A binder for this site on the transcriptional regulator MntR has to fit a chemically mixed surface, where serine and threonine hydroxyls and exposed backbone groups lie among hydrophobic side chains, lysines and glutamates. Covering polar groups strips them of water, a cost that contacts across the interface must repay.

The target sequence is: MMDIWKEFEHNEITHSGAHYLMTVHKLINEEGYARVSDVARSMHITPGSASIMIKSLKEKGYLEEDRNRFLRLTDEGNRLAQSVSSHRQTLITFLQDVLHIDAEKAEIDACKIEHLISYETGDRMVLFLKILLSGESDAKAFLKRYWDTLESELKST

The starting design is an 82-residue minibinder: MSAEFRARLARFRDLAEAAGDEAALRMYREIERELELFEEKERELRAAGEYDAEGRREIEAVMEMLVRDLELAEREHRLRNQ

Co-folded model of the target and the binder:
């Protein structure tokens, strides 16, 4: 039986693969370029070690390397990097803006959790939060009811 | 490189199959591909006469990465199937 959710899965990349992809993404955004040696330096590993995972990401179609050895994210690589990046921020937003967990604790808890959820779960959280925090009247009413209940529970303890 | 790692990876596959955990099976296939690239690199270093102290450190670092990836995959599988 075909798994009807295959088309939305983002867990076809290992934790290490995702880390390398995000490092390349970060380097390009911050420095304007990234080569294998730059990734290795950023991650405190040898270029030989970095090249193995970068080769894997290139074979999967997430990265390309030009003739000058500069790395770039493909369209699919950029979509995956955005998904990974939004999952961490999505967890922070949920914990802070919905659950009203203080900012420091929310960031710590998001860091603990982000590697434990599938990319599919994170993507669905993004969609859900967009609707919940949309500012539409029924979303606002739901949040007000939740926050009123939360405040009541905290006072009774 | 490590018969121990391959055995652990095979046990993970068997557990994922028994549970019908398709996400775990996809992750098994990804880790297996990473292992194949690791083994190719090790063979290249040996063939080139570059399996010295630096080459061994590179291979060891990649094995540590593979172990970490498998450990996380095993953890995710257990959480899904509790």
């Amino acid at each position: 039986m075909m798994d009807i959710w295959k088309e939305f899965e983002h867990n076809e990349i290992t934790h290490s693969g995702a880390h390398y992809l995000m490092t390349v993404h970060k380097l390009i955004n911050e420095e304007g370029y990234a080569r294998v040696s730059d990734v290795a330096r950023s991650m405190h590993i040898t270029p030989g070690s970095a090249s193995i995972m970068i080769k894997s990401l290139k074979e999967k179609g997430y990265l390309e390397e030009d003739r000058n050895r500069f790395l770039r994210l493909t369209d699919e690589g950029n979509r995956l990097a955005q998904s990974v990046s939004s999952h961490r921020q999505t967890l922070i937003t949920f914990l802070q803006d919905v659950l009203h967990i203080d900012a420091e604790k929310a960031e710590i808890d998001a860091c603990k959790i982000e590697h434990l959820i599938s990319y599919e779960t994170g993507d669905r959280m993004v969609l859900f939060l967009k609707i919940l925090l949309s500012g539409e009247s029924d979303a606002k009413a739901f949040l007000k009811r939740y926050w009123d209940t939360l405040e009541s529970e905290l006072k009774s303890t | 490189m490590s018969a121990e790692f391959r055995a652990r990876l095979a046990r993970f596959r068997d557990l994922a199959e028994a549970a019908g955990d398709e996400a775990a099976l996809r992750m098994y296939r990804e880790i297996e591909r990473e292992l194949e690239l690791f083994e190719e690199k090790e063979r290249e270093l040996r063939a080139a006469g570059e399996y010295d102290a630096e080459g061994r450190r590179e291979i060891e670092a990649v094995m540590e990465m593979l172990v970490r990836d498998l450990e996380l995959a095993e953890r995710e599988h257990r959480l899904r199937n509790q």

It meets the target through its second and third helices. Each candidate is made from, and compared with, the best design so far, called the baseline. All structures, and every gain, loss or tie described here, are computed estimates and not measurements.

## Candidate 1: E34K, D69E, R75D, E76D

The variant combining E34K, D69E, R75D and E76D is predicted to bind far less tightly than the baseline. In the starting binder, Glu34 hydrogen-bonds to target Thr14 and lies against Met53, Asp69 hydrogen-bonds to target Thr14 and Ser16, and Arg75 and Glu76 make no lasting contact. The variant cannot be placed reliably on the target. Disrupted bonding around Thr14 is a plausible cause, but no single mutation can be blamed.

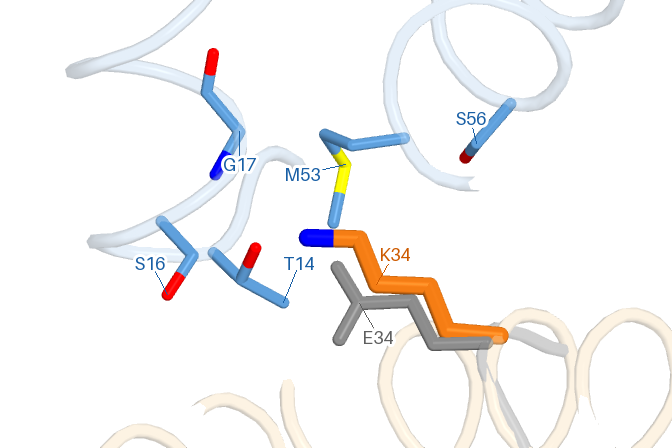
E34K is overlaid on the earlier pose, with the old side chain gray, the new one orange, and target residues including Thr14 and Met53 blue. In every panel, a dashed line is a polar contact in that particular model; only those that persist from model to model count as bonds in the text.

## Candidate 2: E30K

For E30K, predicted binding is sharply down. Binder Glu30, on helix 2, forms a salt bridge with target Lys60 and touches Glu12. The variant has no dependable pose, but the charge reversal probably turns attraction to Lys60 into repulsion.

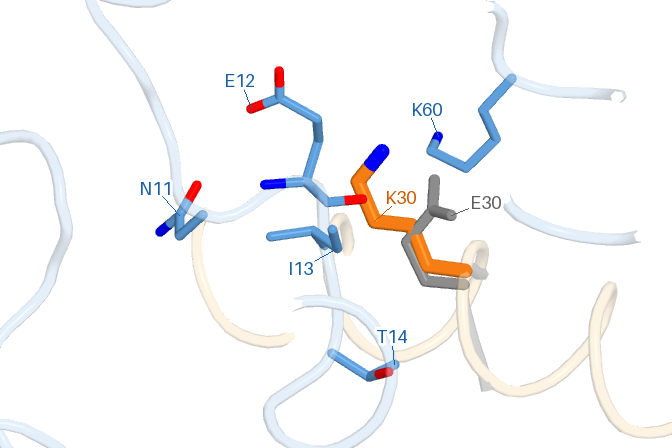
E30K is overlaid on the earlier pose near target Glu12 and Lys60.

## Candidate 3: E58L

If E58L is made, the baseline is expected to remain much the better binder. Glu58, on binder helix 3, rests against target Thr46 and Gly48 and makes a backbone hydrogen bond to Ser49. No clear binding mode emerges with leucine, whose branched, nonpolar side chain may suit this polar spot poorly.

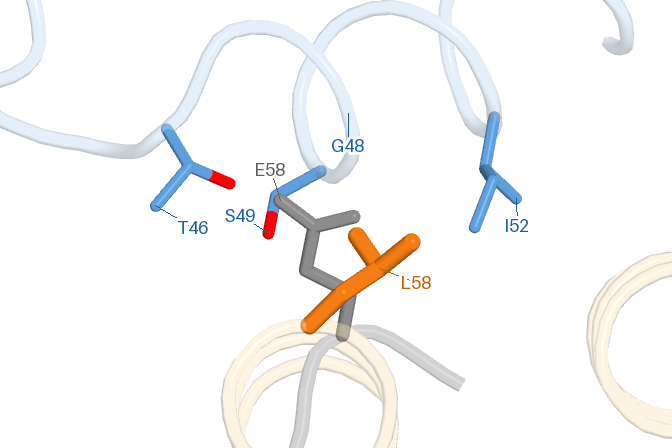
E58L is shown with target Thr46, Gly48, Ser49 and Ile52.

## Candidate 4: D69E

Relative to the baseline, D69E lowers predicted affinity. Binder Asp69, on helix 3, hydrogen-bonds to target Thr14 and Ser16, including the Ser16 backbone. Glutamate keeps the charge, yet the pose becomes uncertain, suggesting that one extra methylene carries the carboxylate past these partners.

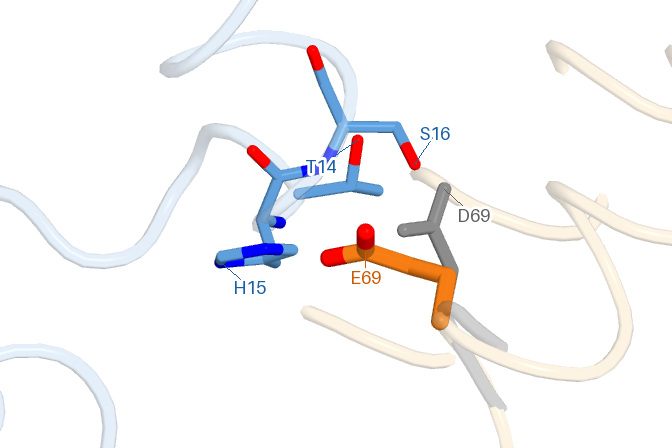
D69E is overlaid on the earlier pose beside target Thr14, His15 and Ser16.

## Candidate 5: A61E

The A61E variant is predicted to bind more tightly than the baseline. Ala61, on binder helix 3, only grazes target Ser49. Glutamate reaches Ile45, Thr46 and Ser49, hydrogen-bonding to both hydroxyls and to the Thr46 backbone. The gain likely comes from pairing polar groups that a methyl cannot satisfy. A61E is carried forward.

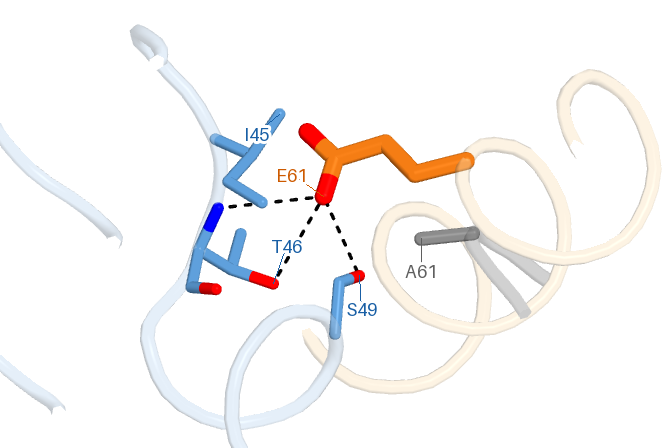
A61E is shown with target Ile45, Thr46 and Ser49.

## Candidate 6: E58S

For E58S, computed binding is up. Serine preserves the contact with target Gly48 and the backbone hydrogen bond to Ser49, and it hydrogen-bonds to Thr46 where glutamate merely packed. A short hydroxyl side chain seems to fit well here, and it may also ease repulsion with the binder's new Glu61. E58S joins A61E in the baseline.

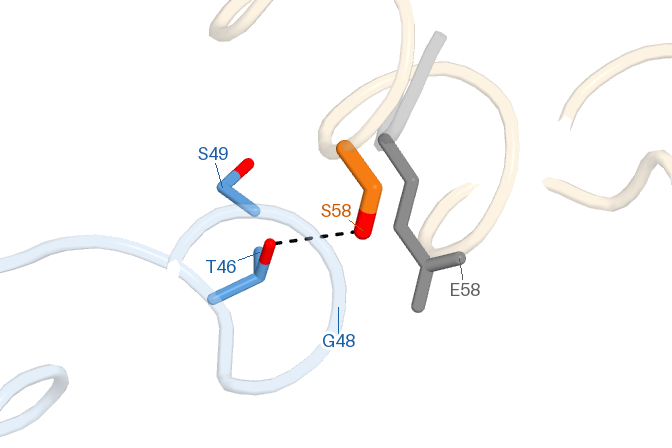
E58S is shown with target Thr46, Gly48 and Ser49.

## Candidate 7: R26P, R33N, E54I, E61D

If R26P, R33N, E54I and E61D are introduced together, the baseline is expected to be the better binder by far. Binder Arg26 and Glu54 only brush target Glu9 and Pro47, respectively, while Arg33 pairs with target Glu59 and binder Glu61 bonds to Thr46 and Ser49. The variant lacks a trustworthy pose. Proline may distort helix 2 and aspartate may fall short of Thr46, but these effects cannot be separated.

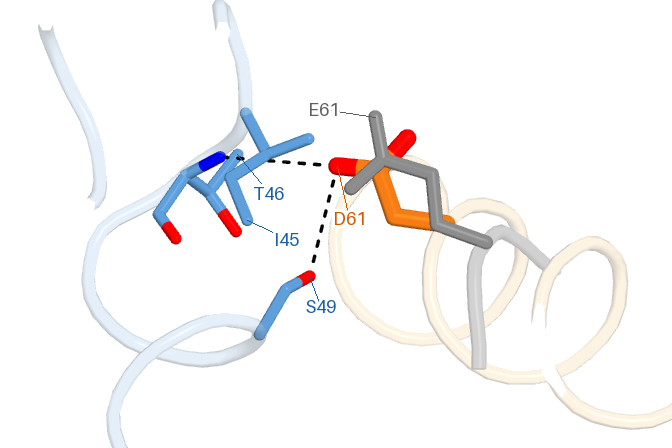
E61D is shown with target Ile45, Thr46 and Ser49.

## Candidate 8: R57P

Against the baseline, R57P greatly lowers predicted affinity. Binder Arg57 leans on target Thr46, and with proline the complex is no longer well defined. Proline lacks the amide hydrogen that a helix uses, so it may unsettle helix 3 near binder Ser58 and Glu61.

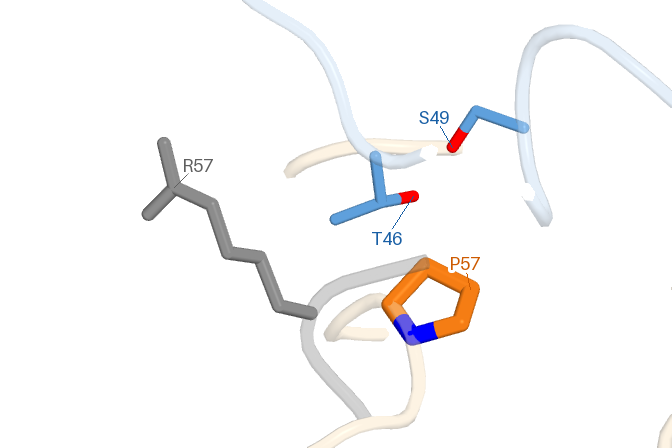
R57P is overlaid on the earlier pose near target Thr46 and Ser49.

## Candidate 9: E40H

The E40H variant is predicted to bind about as well as the baseline. On binder helix 2, the Glu40 salt bridge to target Lys55 gives way to a glancing histidine contact, while binder Arg33 comes against the like-charged target Lys60. The bridge appears to contribute little, and the baseline is retained.

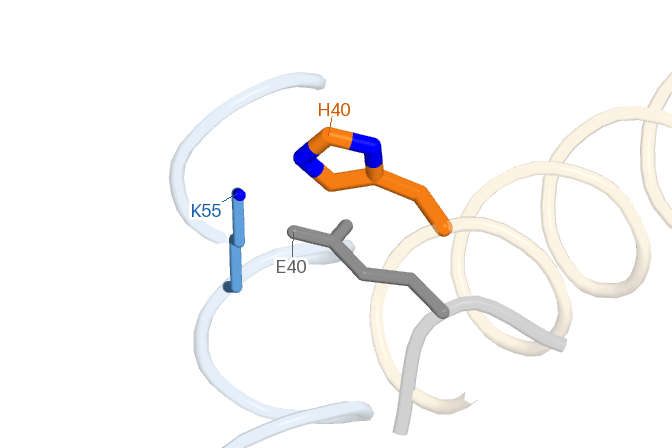
E40H is shown with target Lys55.

## Candidate 10: R57V

For R57V, modelled binding is steeply down. The arginine that lay against target Thr46 is gone, and the binder's placement becomes unreliable. Valine and proline both lack arginine's reach and favor helices less, so either property could explain both results at this position.

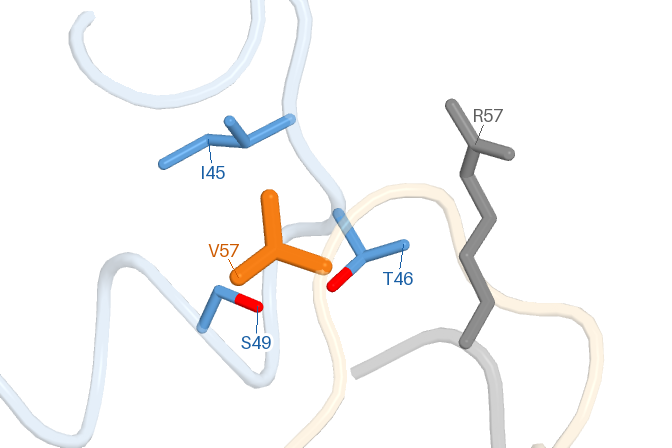
R57V is overlaid on the earlier pose near target Ile45, Thr46 and Ser49.

## Candidate 11: M27F

If M27F is made, the baseline is predicted to bind much more strongly than the variant. Met27, on binder helix 2, fits against target Ile13 and Thr14. Phenylalanine scarcely meets Ile13, and binder Glu30 loses its contact with target Glu12. A rigid ring apparently cannot follow this loop as flexible methionine does.

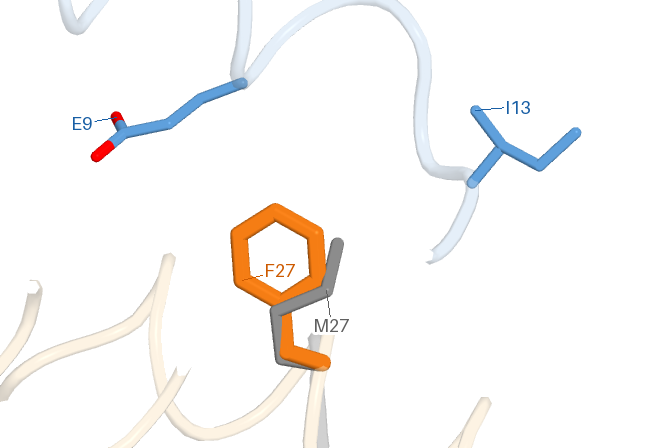
M27F is shown near target Glu9 and Ile13, with the old binder overlaid on the new pose.

## Candidate 12: D69M

Compared with the baseline, D69M greatly reduces computed affinity. The variant yields no credible pose, probably because methionine cannot replace the aspartate's hydrogen bonds to target Thr14 and Ser16.

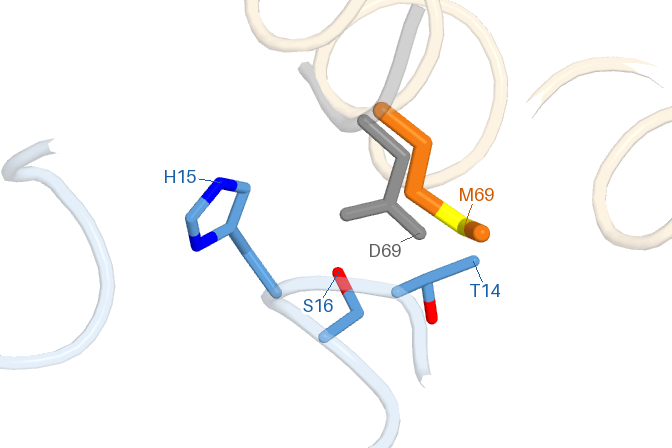
D69M is overlaid on the earlier pose beside target Thr14, His15 and Ser16.

## Candidate 13: R26K

The R26K variant is expected to bind about as tightly as the baseline. Arg26, on binder helix 2, skims target Glu9, whereas lysine settles against Asn11. The charge is conserved and the exchange of contacts seems minor, so the baseline keeps arginine.

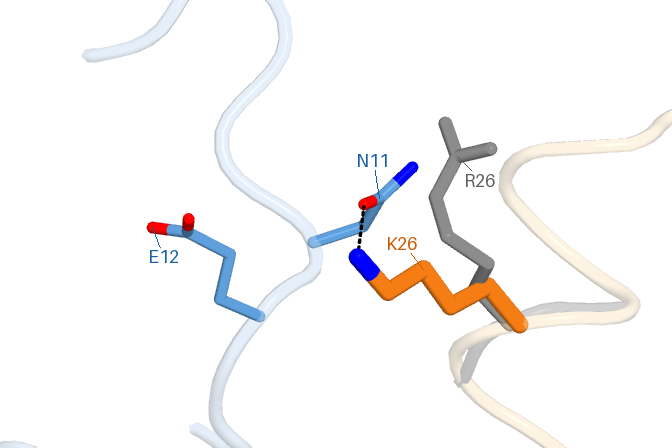
R26K is shown near target Asn11 and Glu12, with the old binder overlaid on the new pose.

## Candidate 14: R80K

For R80K, predicted binding is essentially flat. Neither side chain holds a steady contact with the target from this position near the end of binder helix 3, consistent with a neutral result. The mutation is not kept.

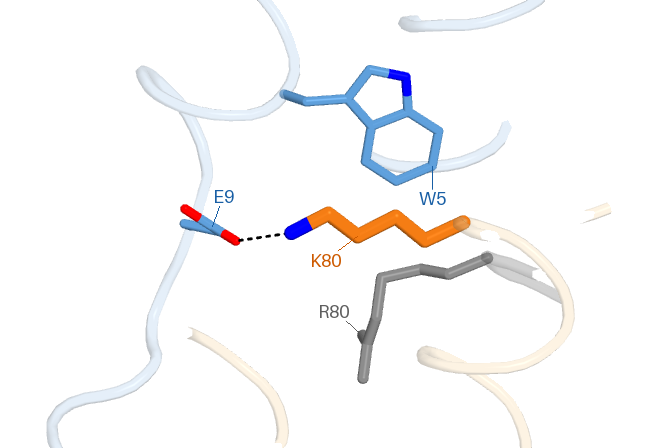
R80K is shown with target Trp5 and Glu9.

## Candidate 15: R26Y, E34T, S58E, V62T

If R26Y, E34T, S58E and V62T are combined, the baseline is expected to stay far ahead as a binder. The pose shifts, and binder Tyr26 gains a hydrogen bond to the backbone of target Glu12. However, binder position 34 loses its hydrogen bond to Thr14, position 58 loses its bond to Thr46, and positions 61 and 62 stop packing against Ser49. Together these losses appear to outweigh the new bond.

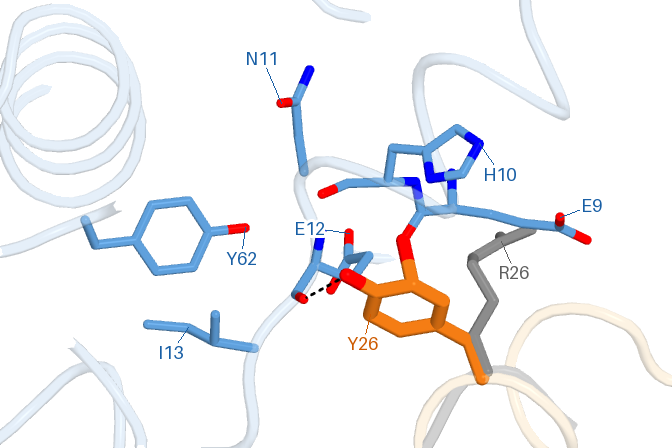
R26Y is shown near target Glu9 through Ile13, with the old binder overlaid on the new pose.

## Candidate 16: D69K

Relative to the baseline, D69K lowers predicted affinity severely. No reliable pose remains. Lysine is long, positive and a hydrogen-bond donor, so it presumably cannot stand in for a compact acceptor at target Thr14 and Ser16.

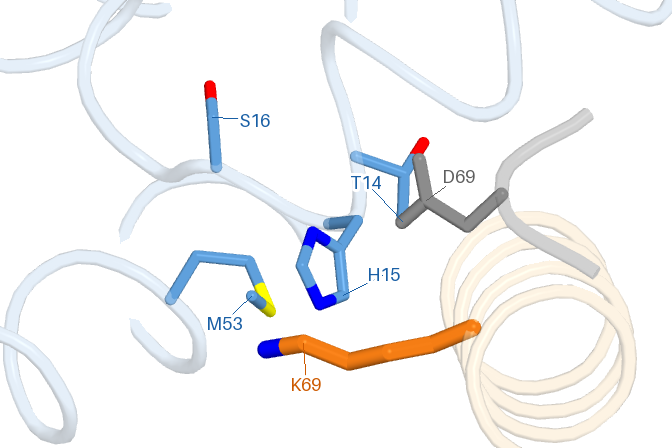
D69K is shown with target Thr14, His15, Ser16 and Met53.

## Candidate 17: R33D, F38T, E40L, L72F

The variant carrying R33D, F38T, E40L and L72F is predicted to bind more tightly than the baseline. Binder position 33 trades a salt bridge with target Glu59 for one with Lys60. Position 38 stays marginal to target Ile52, and position 40 gives up its bridge to Lys55. Binder Phe72 rests on target His15, where leucine touched both His15 and Leu116. Binder Ser58 and Glu61 also lose their hydrogen bonds to target Ser49.

The new charge pair or the aromatic contact could account for the gain, but neither is tested alone. All four mutations are carried forward.

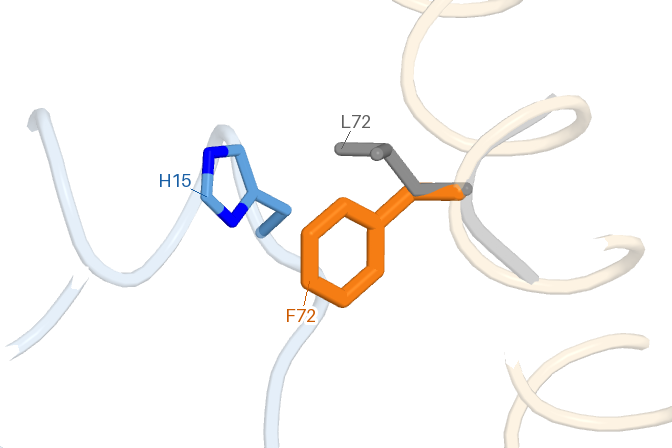
L72F is shown beside target His15, with the old binder overlaid on the new pose.

## Candidate 18: S58E, D69E, F72L, L79E

For S58E, D69E, F72L and L79E together, computed binding is far down. In the baseline, binder Ser58 bonds to target Thr46, Asp69 bonds to Thr14 and Ser16, and Phe72 meets His15, while Leu79 has no stable partner. The variant's pose is unresolved. D69E was unfavorable alone and probably contributes, though its share is unknown.

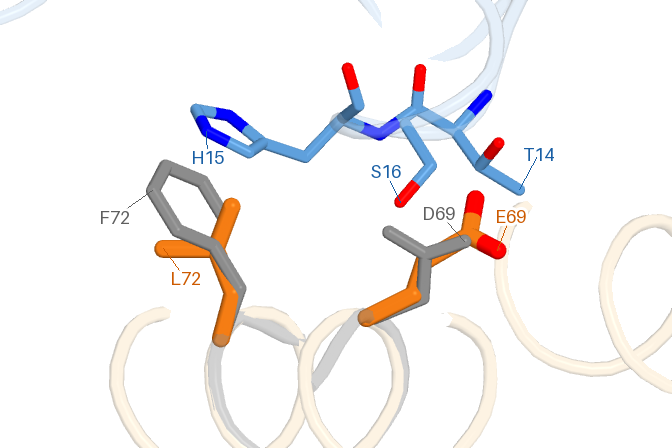
D69E and F72L are overlaid on the earlier pose near target Thr14, His15 and Ser16.

## Candidate 19: L40E

If L40E is made, the variant is expected roughly to match the baseline as a binder. Glutamate restores the salt bridge to target Lys55, where leucine made no lasting contact. The tie again suggests that this bridge is dispensable, and that the gain in candidate 17 arose among the other three mutations. Binder Leu40 stays.

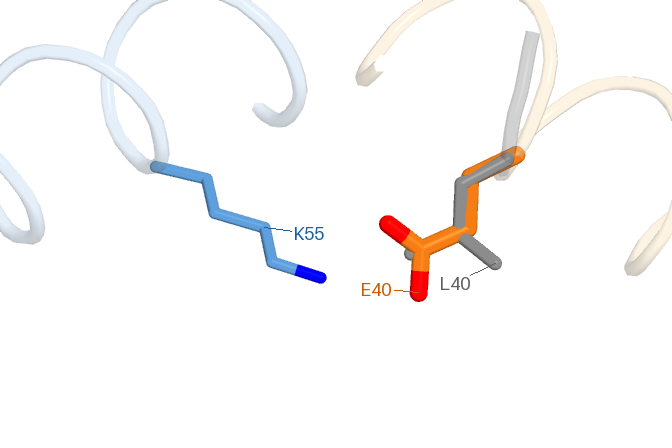
L40E is shown with target Lys55.

## The overall best design

Candidate 17 is the best of the series and is predicted to bind far better than the start, from which it differs by R33D, F38T, E40L, E58S, A61E and L72F.

Its sequence is: MSAEFRARLARFRDLAEAAGDEAALRMYREIEDELELTELKERELRAAGEYDAEGRRSIEEVMEMLVRDLEFAEREHRLRNQ

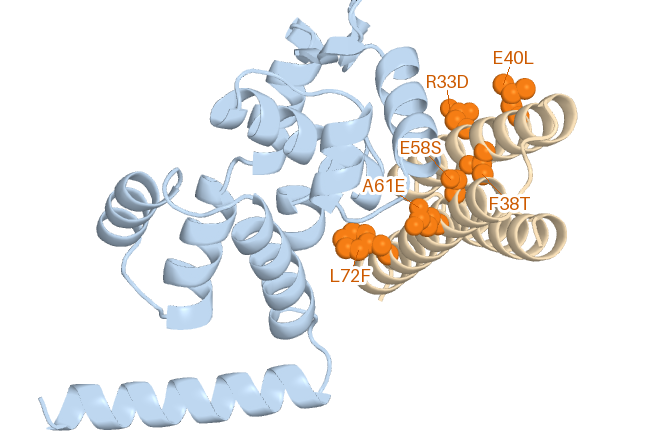
The final complex has the target in pale blue, the binder in pale orange, and side chains that differ from the start as orange spheres.

## What the target asks of a binder

The predictions favor closely fitted polar side chains at two patches facing binder helix 3. Asp69 serves target Thr14 and Ser16, and is preferred to glutamate, methionine or lysine. At target Thr46, the favored binder set is a long carboxylate at 61, a small hydroxyl at 58 and arginine at 57. Hydrophobic binder residues Val62, Met65 and Phe72 pack alongside, although their individual contributions are untested.

On helix 2, the models favor flexible Met27 against target Ile13 and Thr14, and acidic Glu30 opposite target Lys60. The best design also pairs binder Asp33 with Lys60 and Glu34 with Thr14, positions varied only in combination. Binder positions 26 and 80 accept lysine, and position 40 accepts glutamate, histidine or leucine.

The predictions argue against a positive charge at binder position 30, a bulky ring at 27, proline or valine at 57, leucine at 58 and longer side chains at 69.